Researcher: The target is a polymerase nucleotidyl transferase domain-containing protein from Pyrodictium, possibly just one domain of it: MGYTDLVGVTGGLAYNPYKASDIDIVVYGAHADRVYQLLVKLRREGITTPYRGVGHSWSSSDIELNRALNKERVLIGYINGFEYNVKLVPCTKPAPCIPFKTVNTRVKVRGVVRHVSPYTVPAVYKLELYKPLTLGTKSYTWVYLFSHRLRYTEILEGMAVEAKGVLEEFEGLVRLVPDHSGYVKPLYRPSSS

The starting design is a 63-residue minibinder: MKKIYYPMKADDKLYALPDDDSDIRIPLEGVDQKEIDEYLKQGYIVIIELDGDKITVKKRKLN

The predicted pose of the binder on its target:
Amino acid sequence: MGYTDLVGVTGGLAYNPYKASDIDIVVYGAHADRVYQLLVKLRREGITTPYRGVGHSWSSSDIELNRALNKERVLIGYINGFEYNVKLVPCTKPAPCIPFKTVNTRVKVRGVVRHVSPYTVPAVYKLELYKPLTLGTKSYTWVYLFSHRLRYTEILEGMAVEAKGVLEEFEGLVRLVPDHSGYVKPLYRPSSS
Amino acid sequence: MKKIYYPMKADDKLYALPDDDSDIRIPLEGVDQKEIDEYLKQGYIVIIELDGDKITVKKRKLN
């Protein structure tokens, strides 16, 4: 397996055409929403089909999460029998990093996911907590759930989850980052009926 | 003596999940999942109150 990383949205798409078992695409720039809607259309038209695989080294909780997401997610799937994934990166240049600092390397919380930017890299959600999180003298009824990993994109609005990860803080903003050694486990998925 | 729980679904069965770090799950029967789903879609957190044999589904809005 191998693939060549990518160009910005205005420069088109790149992938490794040599001998790939999958198609890995990165789309930079302002067209992330249009590309996402194209992927939704392609899935509706049956041109792509839902993913049913398992990522290497995913925890059992992440495997369970992704099985719950795969029925509707479009950033990962199959086209003509090839596995594909798409990262949508709206910024063509990294914004100045907000200097979040680690305040705890292993925090576990439970709550309900609310969308902020669910299909971009990074993915951003509000996680509305069952129990307030205390950090020093402050109490938080929600934190950001924040990730650069595709496996944490497209988490459903209103899904209850248990999330474990690195807790980071910057001037009153708090985020939980599950990317390294953490997980997101589904607790309850509202039906789409 | 009411106790507060949260909904969890596993293997197509509904459970009440306690408000702690345990893995304990209390099976629920006869609870209308449509009510839970509607509250979640409306932006609420859903609470299951157990008071003896009585099961009550409530909603909580974050401040």
């Amino acid at each position: 397996m191998g693939y060549t990383d990518l160009v910005g949205v205005t420069g088109g798409l790149a992938y490794n055409p040599y001998k790939a078992s999958d198609i890995d695409i990165v789309v930079y720039g302002a067209h992330a929403d249009r590309v996402y809607q194209l992927l939704v259309k392609l899935r509706r038209e049956g041109i792509t089909t839902p993913y049913r695989g398992v990522g290497h080294s995913w925890s059992s909780s992440d495997i369970e999460l992704n099985r719950a997401l795969n029925k509707e997610r479009v950033l990962i799937g199959y086209i003509n029998g090839f596995e594909y994934n798409v990262k949508l990166v709206p910024c063509t240049k990294p914004a100045p990093c907000i200097p979040f600092k680690t305040v705890n390397t292993r925090v576990k919380v439970r709550g309900v996911v609310r969308h902020v930017s669910p299909y971009t890299v990074p993915a951003v959600y509000k996680l509305e907590l069952y129990k307030p999180l205390t950090l020093g003298t402050k109490s938080y009824t929600w934190v950001y759930l924040f990730s650069h990993r595709l496996r944490y994109t497209e988490i459903l609005e209103g899904m209850a989850v248990e999330a474990k990860g690195v807790l980071e803080e910057f001037e009153g903003l708090v985020r939980l980052v599950p990317d390294h050694s953490g997980y997101v486990k589904p607790l309850y998925r509202p039906s789409s009926s | 003596m009411k106790k507060i729980y949260y909904p969890m679904k596993a293997d197509d069965k509904l459970y009440a999940l306690p408000d702690d770090d345990s893995d304990i799950r209390i099976p629920l029967e006869g609870v209308d999942q449509k009510e839970i789903d509607e509250y979640l879609k409306q932006g609420y957190i859903v609470i299951i109150e157990l008071d003896g044999d009585k099961i009550t589904v409530k909603k909580r809005k974050l401040n």

Where does it sit?

Modeller: All structures and outcomes here are computed, so treat them as plausible but unmeasured. The site is a patch of target strands and loops. The backbone of binder K9 hydrogen-bonds to that of target L187, while binder P7, K9, L14, I36, D37 and L40 gather around target Y188. Binder Y6 and I45 lie against target Y130, and binder loops reach target R110 and R114. Each round is compared with the parent, the best design so far.

Researcher: Does the swap D19→F make the binder stick better to the target?

Modeller: No, predicted binding is far worse, and the model finds no reliable placement for the binder. D19 sits in a loop and only grazes target K131, which doesn't explain so large a loss. Perhaps this acidic loop needs the aspartate for its shape or charge.

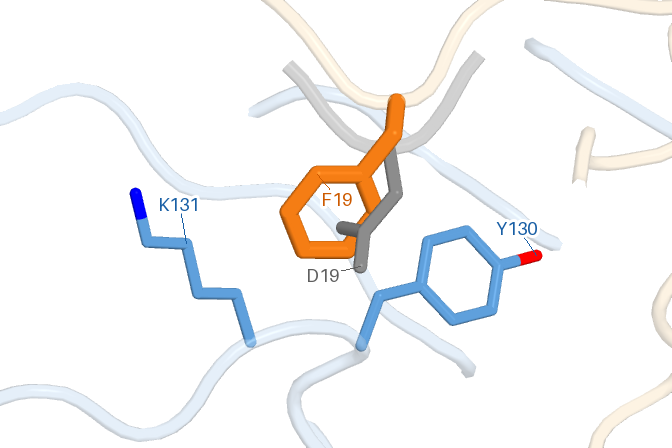
D19→F near target Y130 and K131, with the old side chain gray, the new one orange and target residues blue. Here and below, any dashes link polar atoms that lie close in one sampled model; a bond that most other predictions lack is treated as absent in the text.

Researcher: Is the binder worse than the parent after Y6→F/K9→Y/L14→Q?

Modeller: Yes, it is predicted to bind far worse, with no dependable docking. In the first strand, Y6 rests on target Y130, and K9 pairs with target L187 and leans on Y188. L14, in the second strand, also touches Y188. Losing a hydroxyl, adding a ring or making a hydrophobic contact polar could each contribute, and the effects can't be separated.

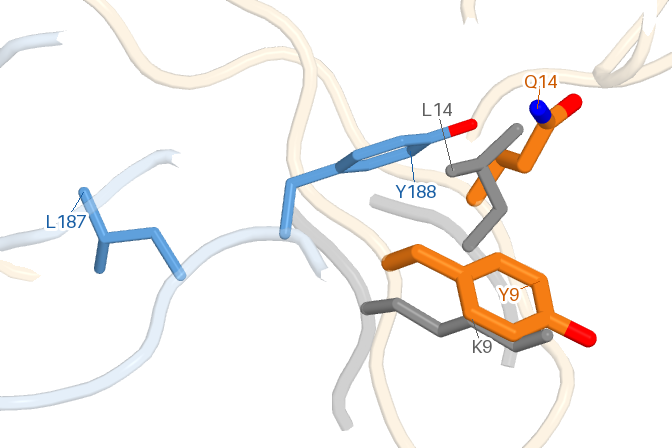
K9→Y and L14→Q beside target L187 and Y188.

Researcher: Assume M8→N/D37→V is introduced. Is binding predicted to drop?

Modeller: Yes, it is predicted to drop steeply. Binder M8 lies against target L187, and D37, on the helix, hydrogen-bonds to target Y188 and S191. Asparagine offers less hydrophobic surface than methionine, and valine's side chain cannot hydrogen-bond. The binder shifts to a different pose, where neither new residue keeps a stable contact. Either swap could be responsible.

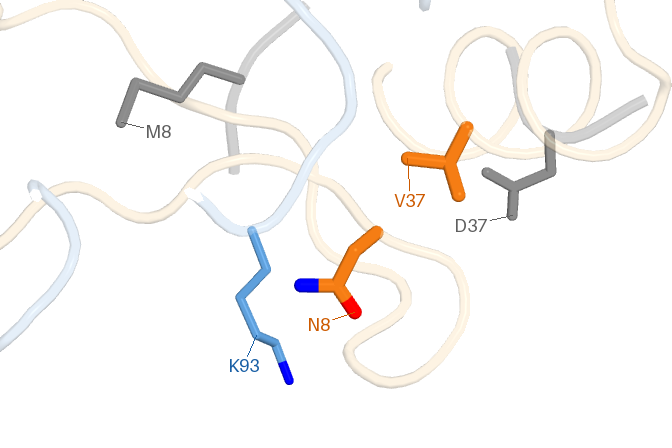
D37→V and M8→N with target K93, the old binder laid onto the new pose.

Researcher: Suppose I claim that I26→L would impair recognition of the target. True?

Modeller: Not true; predicted recognition stays about steady. This loop residue has no lasting contact with the target either way, and the two side chains are similar in size and character. The starting design remains the parent.

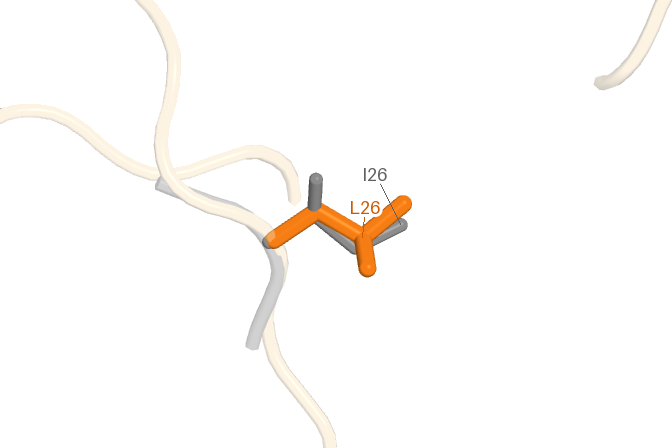
I26→L, with no target residue close enough to be drawn.

Researcher: In which direction does L17→A/S22→N/I36→W push binding?

Modeller: Sharply downward in the prediction, leaving no trustworthy pose. Binder L17, in the second strand, lies against target R110 and L187. The backbone of loop residue S22 bonds to R110, and helix residue I36 touches target Y188. Alanine may leave a gap and tryptophan may crowd Y188, but this round can't assign the blame.

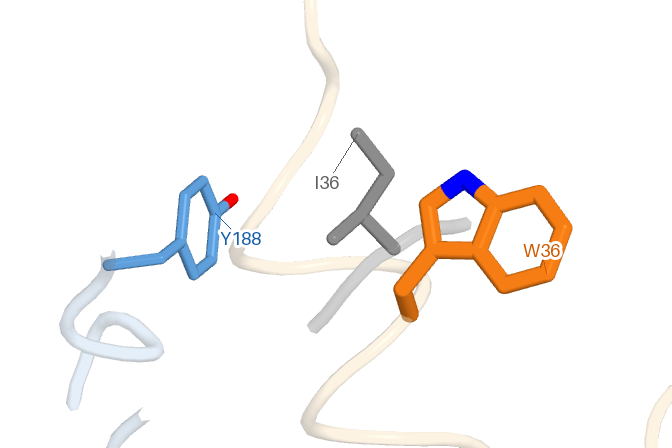
I36→W beside target Y188, the variant laid onto the parent's pose.

Researcher: How would you classify the effect of L62→G on affinity: enhancing, neutral or detrimental?

Modeller: Enhancing, as modelled. L62, in the binder's tail, rests on target E128 and T141, whereas glycine merely brushes E128. The gain appears next door: binder N63 now hydrogen-bonds through its backbone to target K126 and E128, and also bonds to T141. Glycine probably gives the tail the room and flexibility to settle there. This becomes the parent.

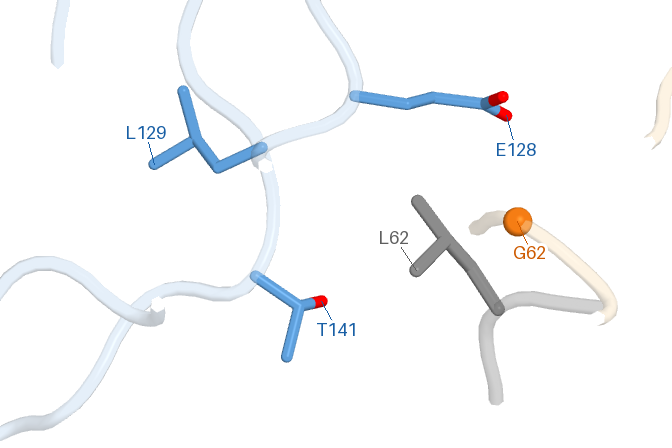
L62→G near target E128, L129 and T141.

Researcher: Does Y6→W/N63→R make it stick better?

Modeller: No, predicted binding falls a long way. Tryptophan still lies on target Y130, as tyrosine does. At the tail, R63 touches target K126 and W142, but loses the hydrogen bonds of N63 and brings a positive charge close to K126. That makes it the likelier cause, though the larger ring at position 6 isn't cleared.

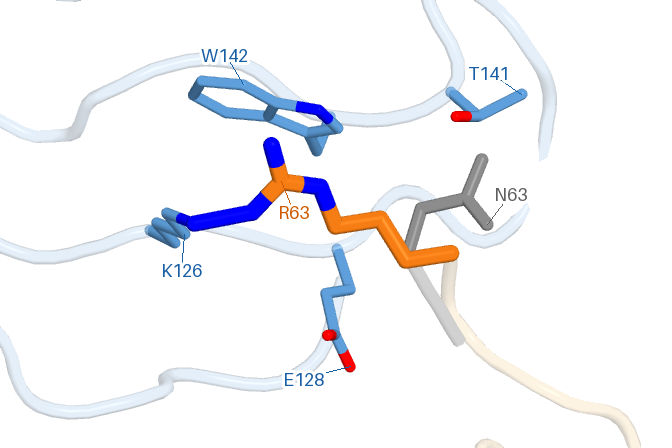
N63→R among target K126, E128, T141 and W142.

Researcher: Is the binder worse than the parent after R60→M?

Modeller: Yes, it is expected to bind worse. From the fourth strand, binder R60 hydrogen-bonds to the backbone of target L129 and Y130. Methionine has no donor groups for that job and makes no lasting contact. Binder I45 also loses touch with target E128, so the arginine may steady this whole edge.

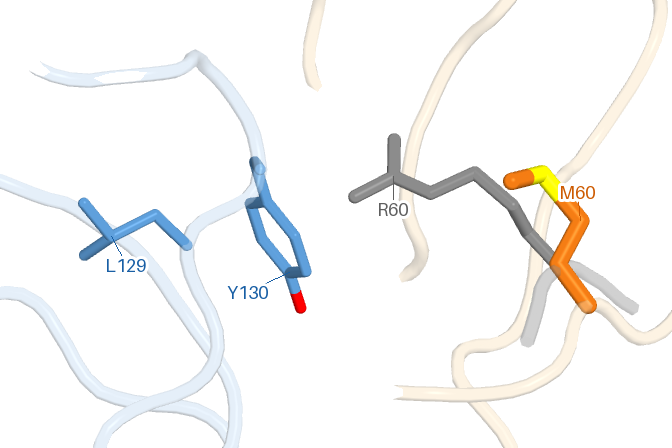
R60→M beside target L129 and Y130.

Researcher: Assume I26→L is introduced on the present parent. Is binding predicted to drop?

Modeller: No, it is predicted to stay about level. As before, neither loop side chain holds on to the target, and the swap isn't kept.

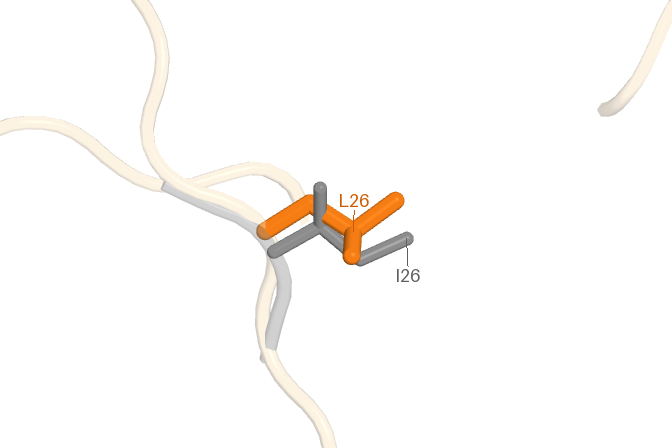
I26→L, with no target residue near enough to show.

Researcher: True or false: I36→V/D37→Q would impair recognition?

Modeller: True, predicted recognition is severely impaired, and the binder has no convincing placement. Both helix residues meet target Y188, and D37 also reaches P190 and S191. Valine shortens the hydrophobic contact, while glutamine moves the polar group one carbon further out. Spacing may matter here, though neither swap is isolated.

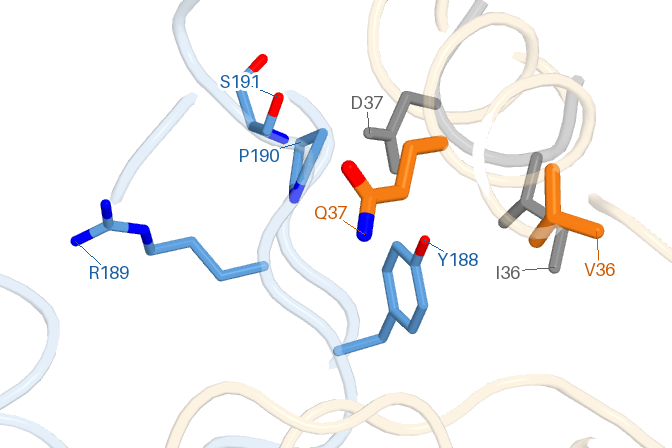
D37→Q and I36→V near target Y188, R189, P190 and S191, the variant laid onto the parent's pose.

Researcher: Which way does Y44→D push binding?

Modeller: Far downward, according to the model. Binder Y44, in the third strand, hydrogen-bonds through its backbone to target R114, and aspartate keeps that bond, so the contacts don't explain the loss. The ring may support the binder's own fold.

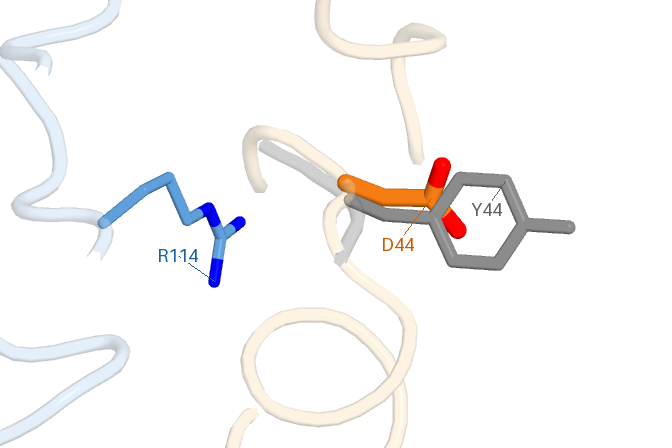
Y44→D beside target R114.

Researcher: Is I36→Y/I45→F/G62→K enhancing, neutral or detrimental for affinity?

Modeller: Strongly detrimental in the prediction, with no reliable complex. Binder I36 meets target Y188, I45 in the third strand lies on target E128 and Y130, and G62 skims E128. Every swap adds bulk, so crowding is plausible, and lysine could also unseat the tail. Their shares are unknown.

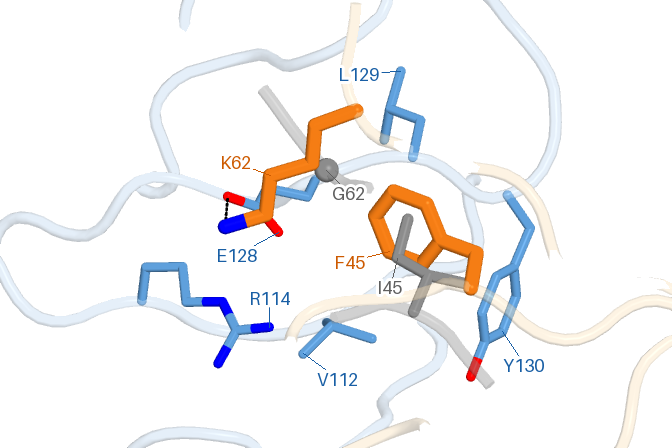
I45→F and G62→K near target V112, R114, E128, L129 and Y130.

Researcher: Does D21→N/Q33→E make the binder stick better?

Modeller: Yes, predicted binding improves. Loop residue D21 hardly reaches target K108, but asparagine rests against it and hydrogen-bonds to its backbone, perhaps because an amide can donate a bond where a carboxylate cannot. On the helix, Q33 only brushes target Y188, while glutamate, a good acceptor for a tyrosine hydroxyl, bonds to it. Either may supply the gain, and both pass into the new parent.

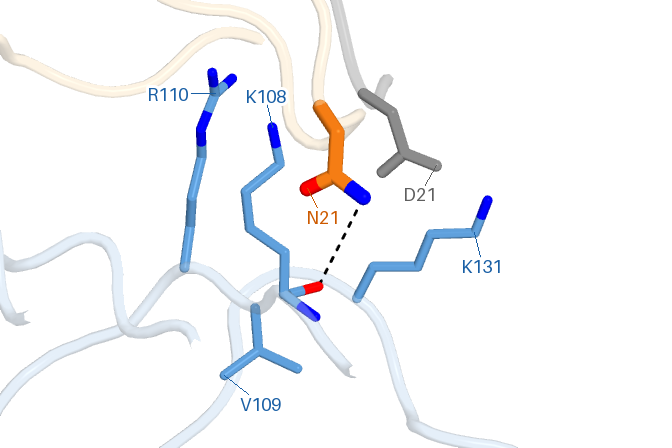
D21→N near target K108, V109, R110 and K131.

Researcher: Is the binder worse than that parent after K9→W?

Modeller: Yes, it is predicted to bind far worse, and no credible pose remains. K9 pairs backbone to backbone with target L187 and lies along Y188. A bulky ring may obstruct that close approach, which would also fit the earlier round containing K9→Y.

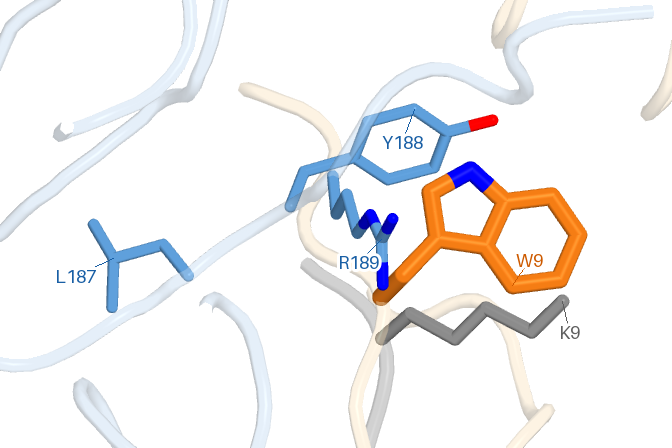
K9→W beside target L187, Y188 and R189, the variant laid onto the parent's pose.

Researcher: Assume L17→A is introduced alone. Is binding predicted to drop?

Modeller: Yes, it is predicted to drop heavily, with the docking left uncertain. Binder L17 contacts both target R110 and L187, and a methyl group is probably too small to fill that space. This swap alone could account for the earlier loss with L17→A/S22→N/I36→W, although it doesn't clear the other two.

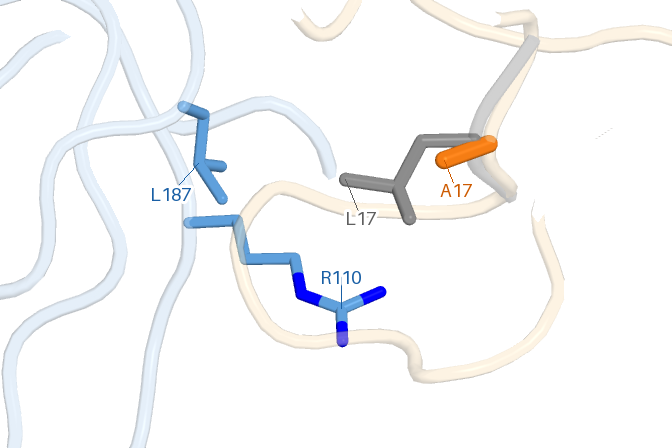
L17→A beside target R110 and L187, the variant laid onto the parent's pose.

Researcher: Suppose I say M8→E/G62→D would impair recognition. True?

Modeller: True, modelled recognition is badly impaired. E8 still touches target L187, but puts a charge against a hydrophobic side chain. D62 loses glycine's light contact with target E128, which may repel it, and the hydrogen bonds from binder N63 to K126, E128 and T141 disappear. Binder I45 gains contact with target V112, evidently too little to compensate. Both swaps are suspects.

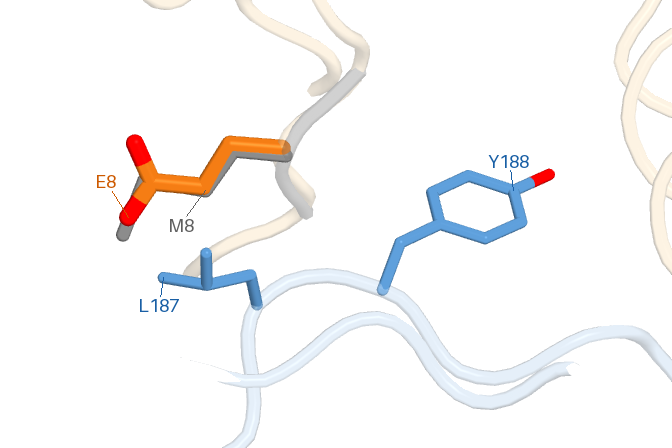
M8→E beside target L187 and Y188.

Researcher: In which direction does L17→I/D37→N/K41→P push binding?

Modeller: Upward, in the prediction. Isoleucine keeps leucine's contacts with target R110 and L187. N37 retains the bonds to target Y188 and the S191 backbone, adds another to S191, and lets go of P190. On the same helix, P41 trades lysine's bond to the S191 backbone for a ring against P190.

Elsewhere, binder E33 now also leans on Y188 and L40 on target G158, while N21 loses its bond to K108. The helix may be seating more snugly, but no single swap earns the credit. All three enter the parent.

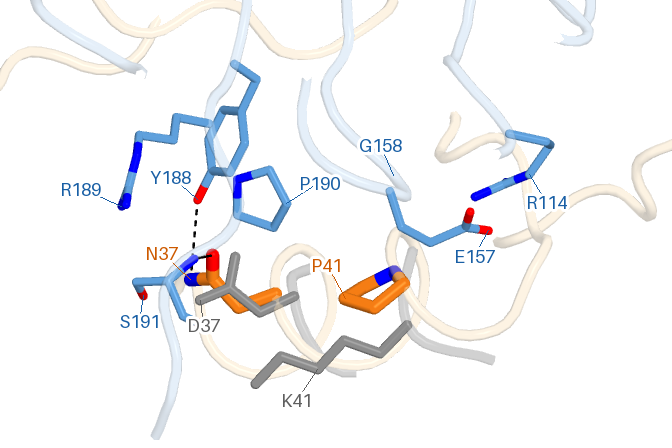
D37→N and K41→P near target R114, E157, G158, Y188, R189, P190 and S191.

Researcher: Classify D19→E/I36→Y: enhancing, neutral or detrimental for affinity?

Modeller: Strongly detrimental, as computed, with no well-defined placement. Binder D19 by now lies against target Y130 and K131, and I36 against Y188. Glutamate keeps the charge but lengthens the side chain, and tyrosine adds a ring beside a ring. Either could disturb the fit, so the parent stands.

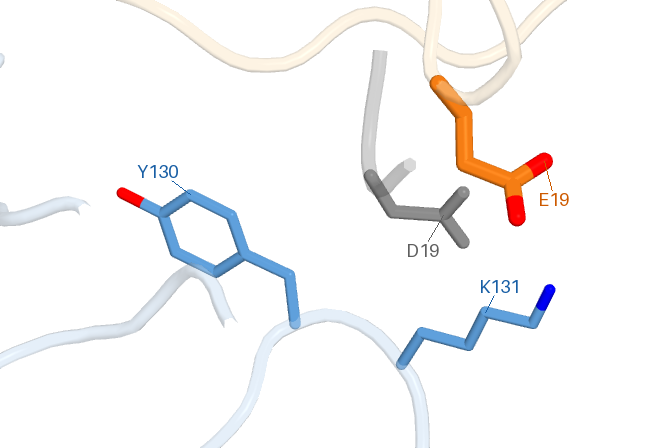
D19→E near target Y130 and K131, the variant laid onto the parent's pose.

Researcher: Which design comes out best overall?

Modeller: The one carrying L17→I/D21→N/Q33→E/D37→N/K41→P/L62→G. It is predicted to bind far better than the start, and its modelled interface is confident. Its sequence is: MKKIYYPMKADDKLYAIPDDNSDIRIPLEGVDEKEINEYLPQGYIVIIELDGDKITVKKRKGN

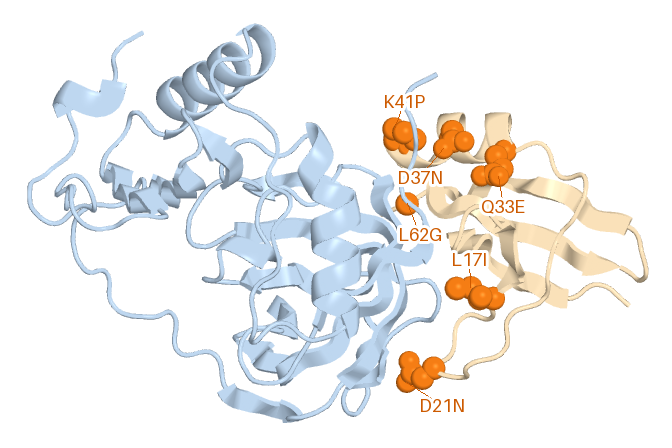
The whole final complex, with the target pale blue, the binder pale orange and side chains that differ from the start as orange spheres.

Researcher: What does this target want from a binder?

Modeller: The predictions favor a close fit around target L187 and Y188. That means a slender K9 pairing with L187, hydrophobic side chains at binder positions 8, 14, 36 and 40, and leucine or isoleucine at 17. Polar E33 and N37 bond to Y188, with P41 against P190, though these swaps are only seen in combination.

Along the other edge, they favor Y6 and I45 against target Y130, R60 donating bonds to the target backbone, and glycine at 62 so that N63 can reach K126, E128 and T141. Binder backbone bonds hold target R110 and R114, and D19 and Y44 are best kept.

The clearest things to avoid are tryptophan at 9, alanine at 17, phenylalanine at 19, aspartate at 44 and methionine at 60. Resizing I36, or putting a charged side chain at 62 or 63, also accompanies large predicted losses, but always alongside other swaps.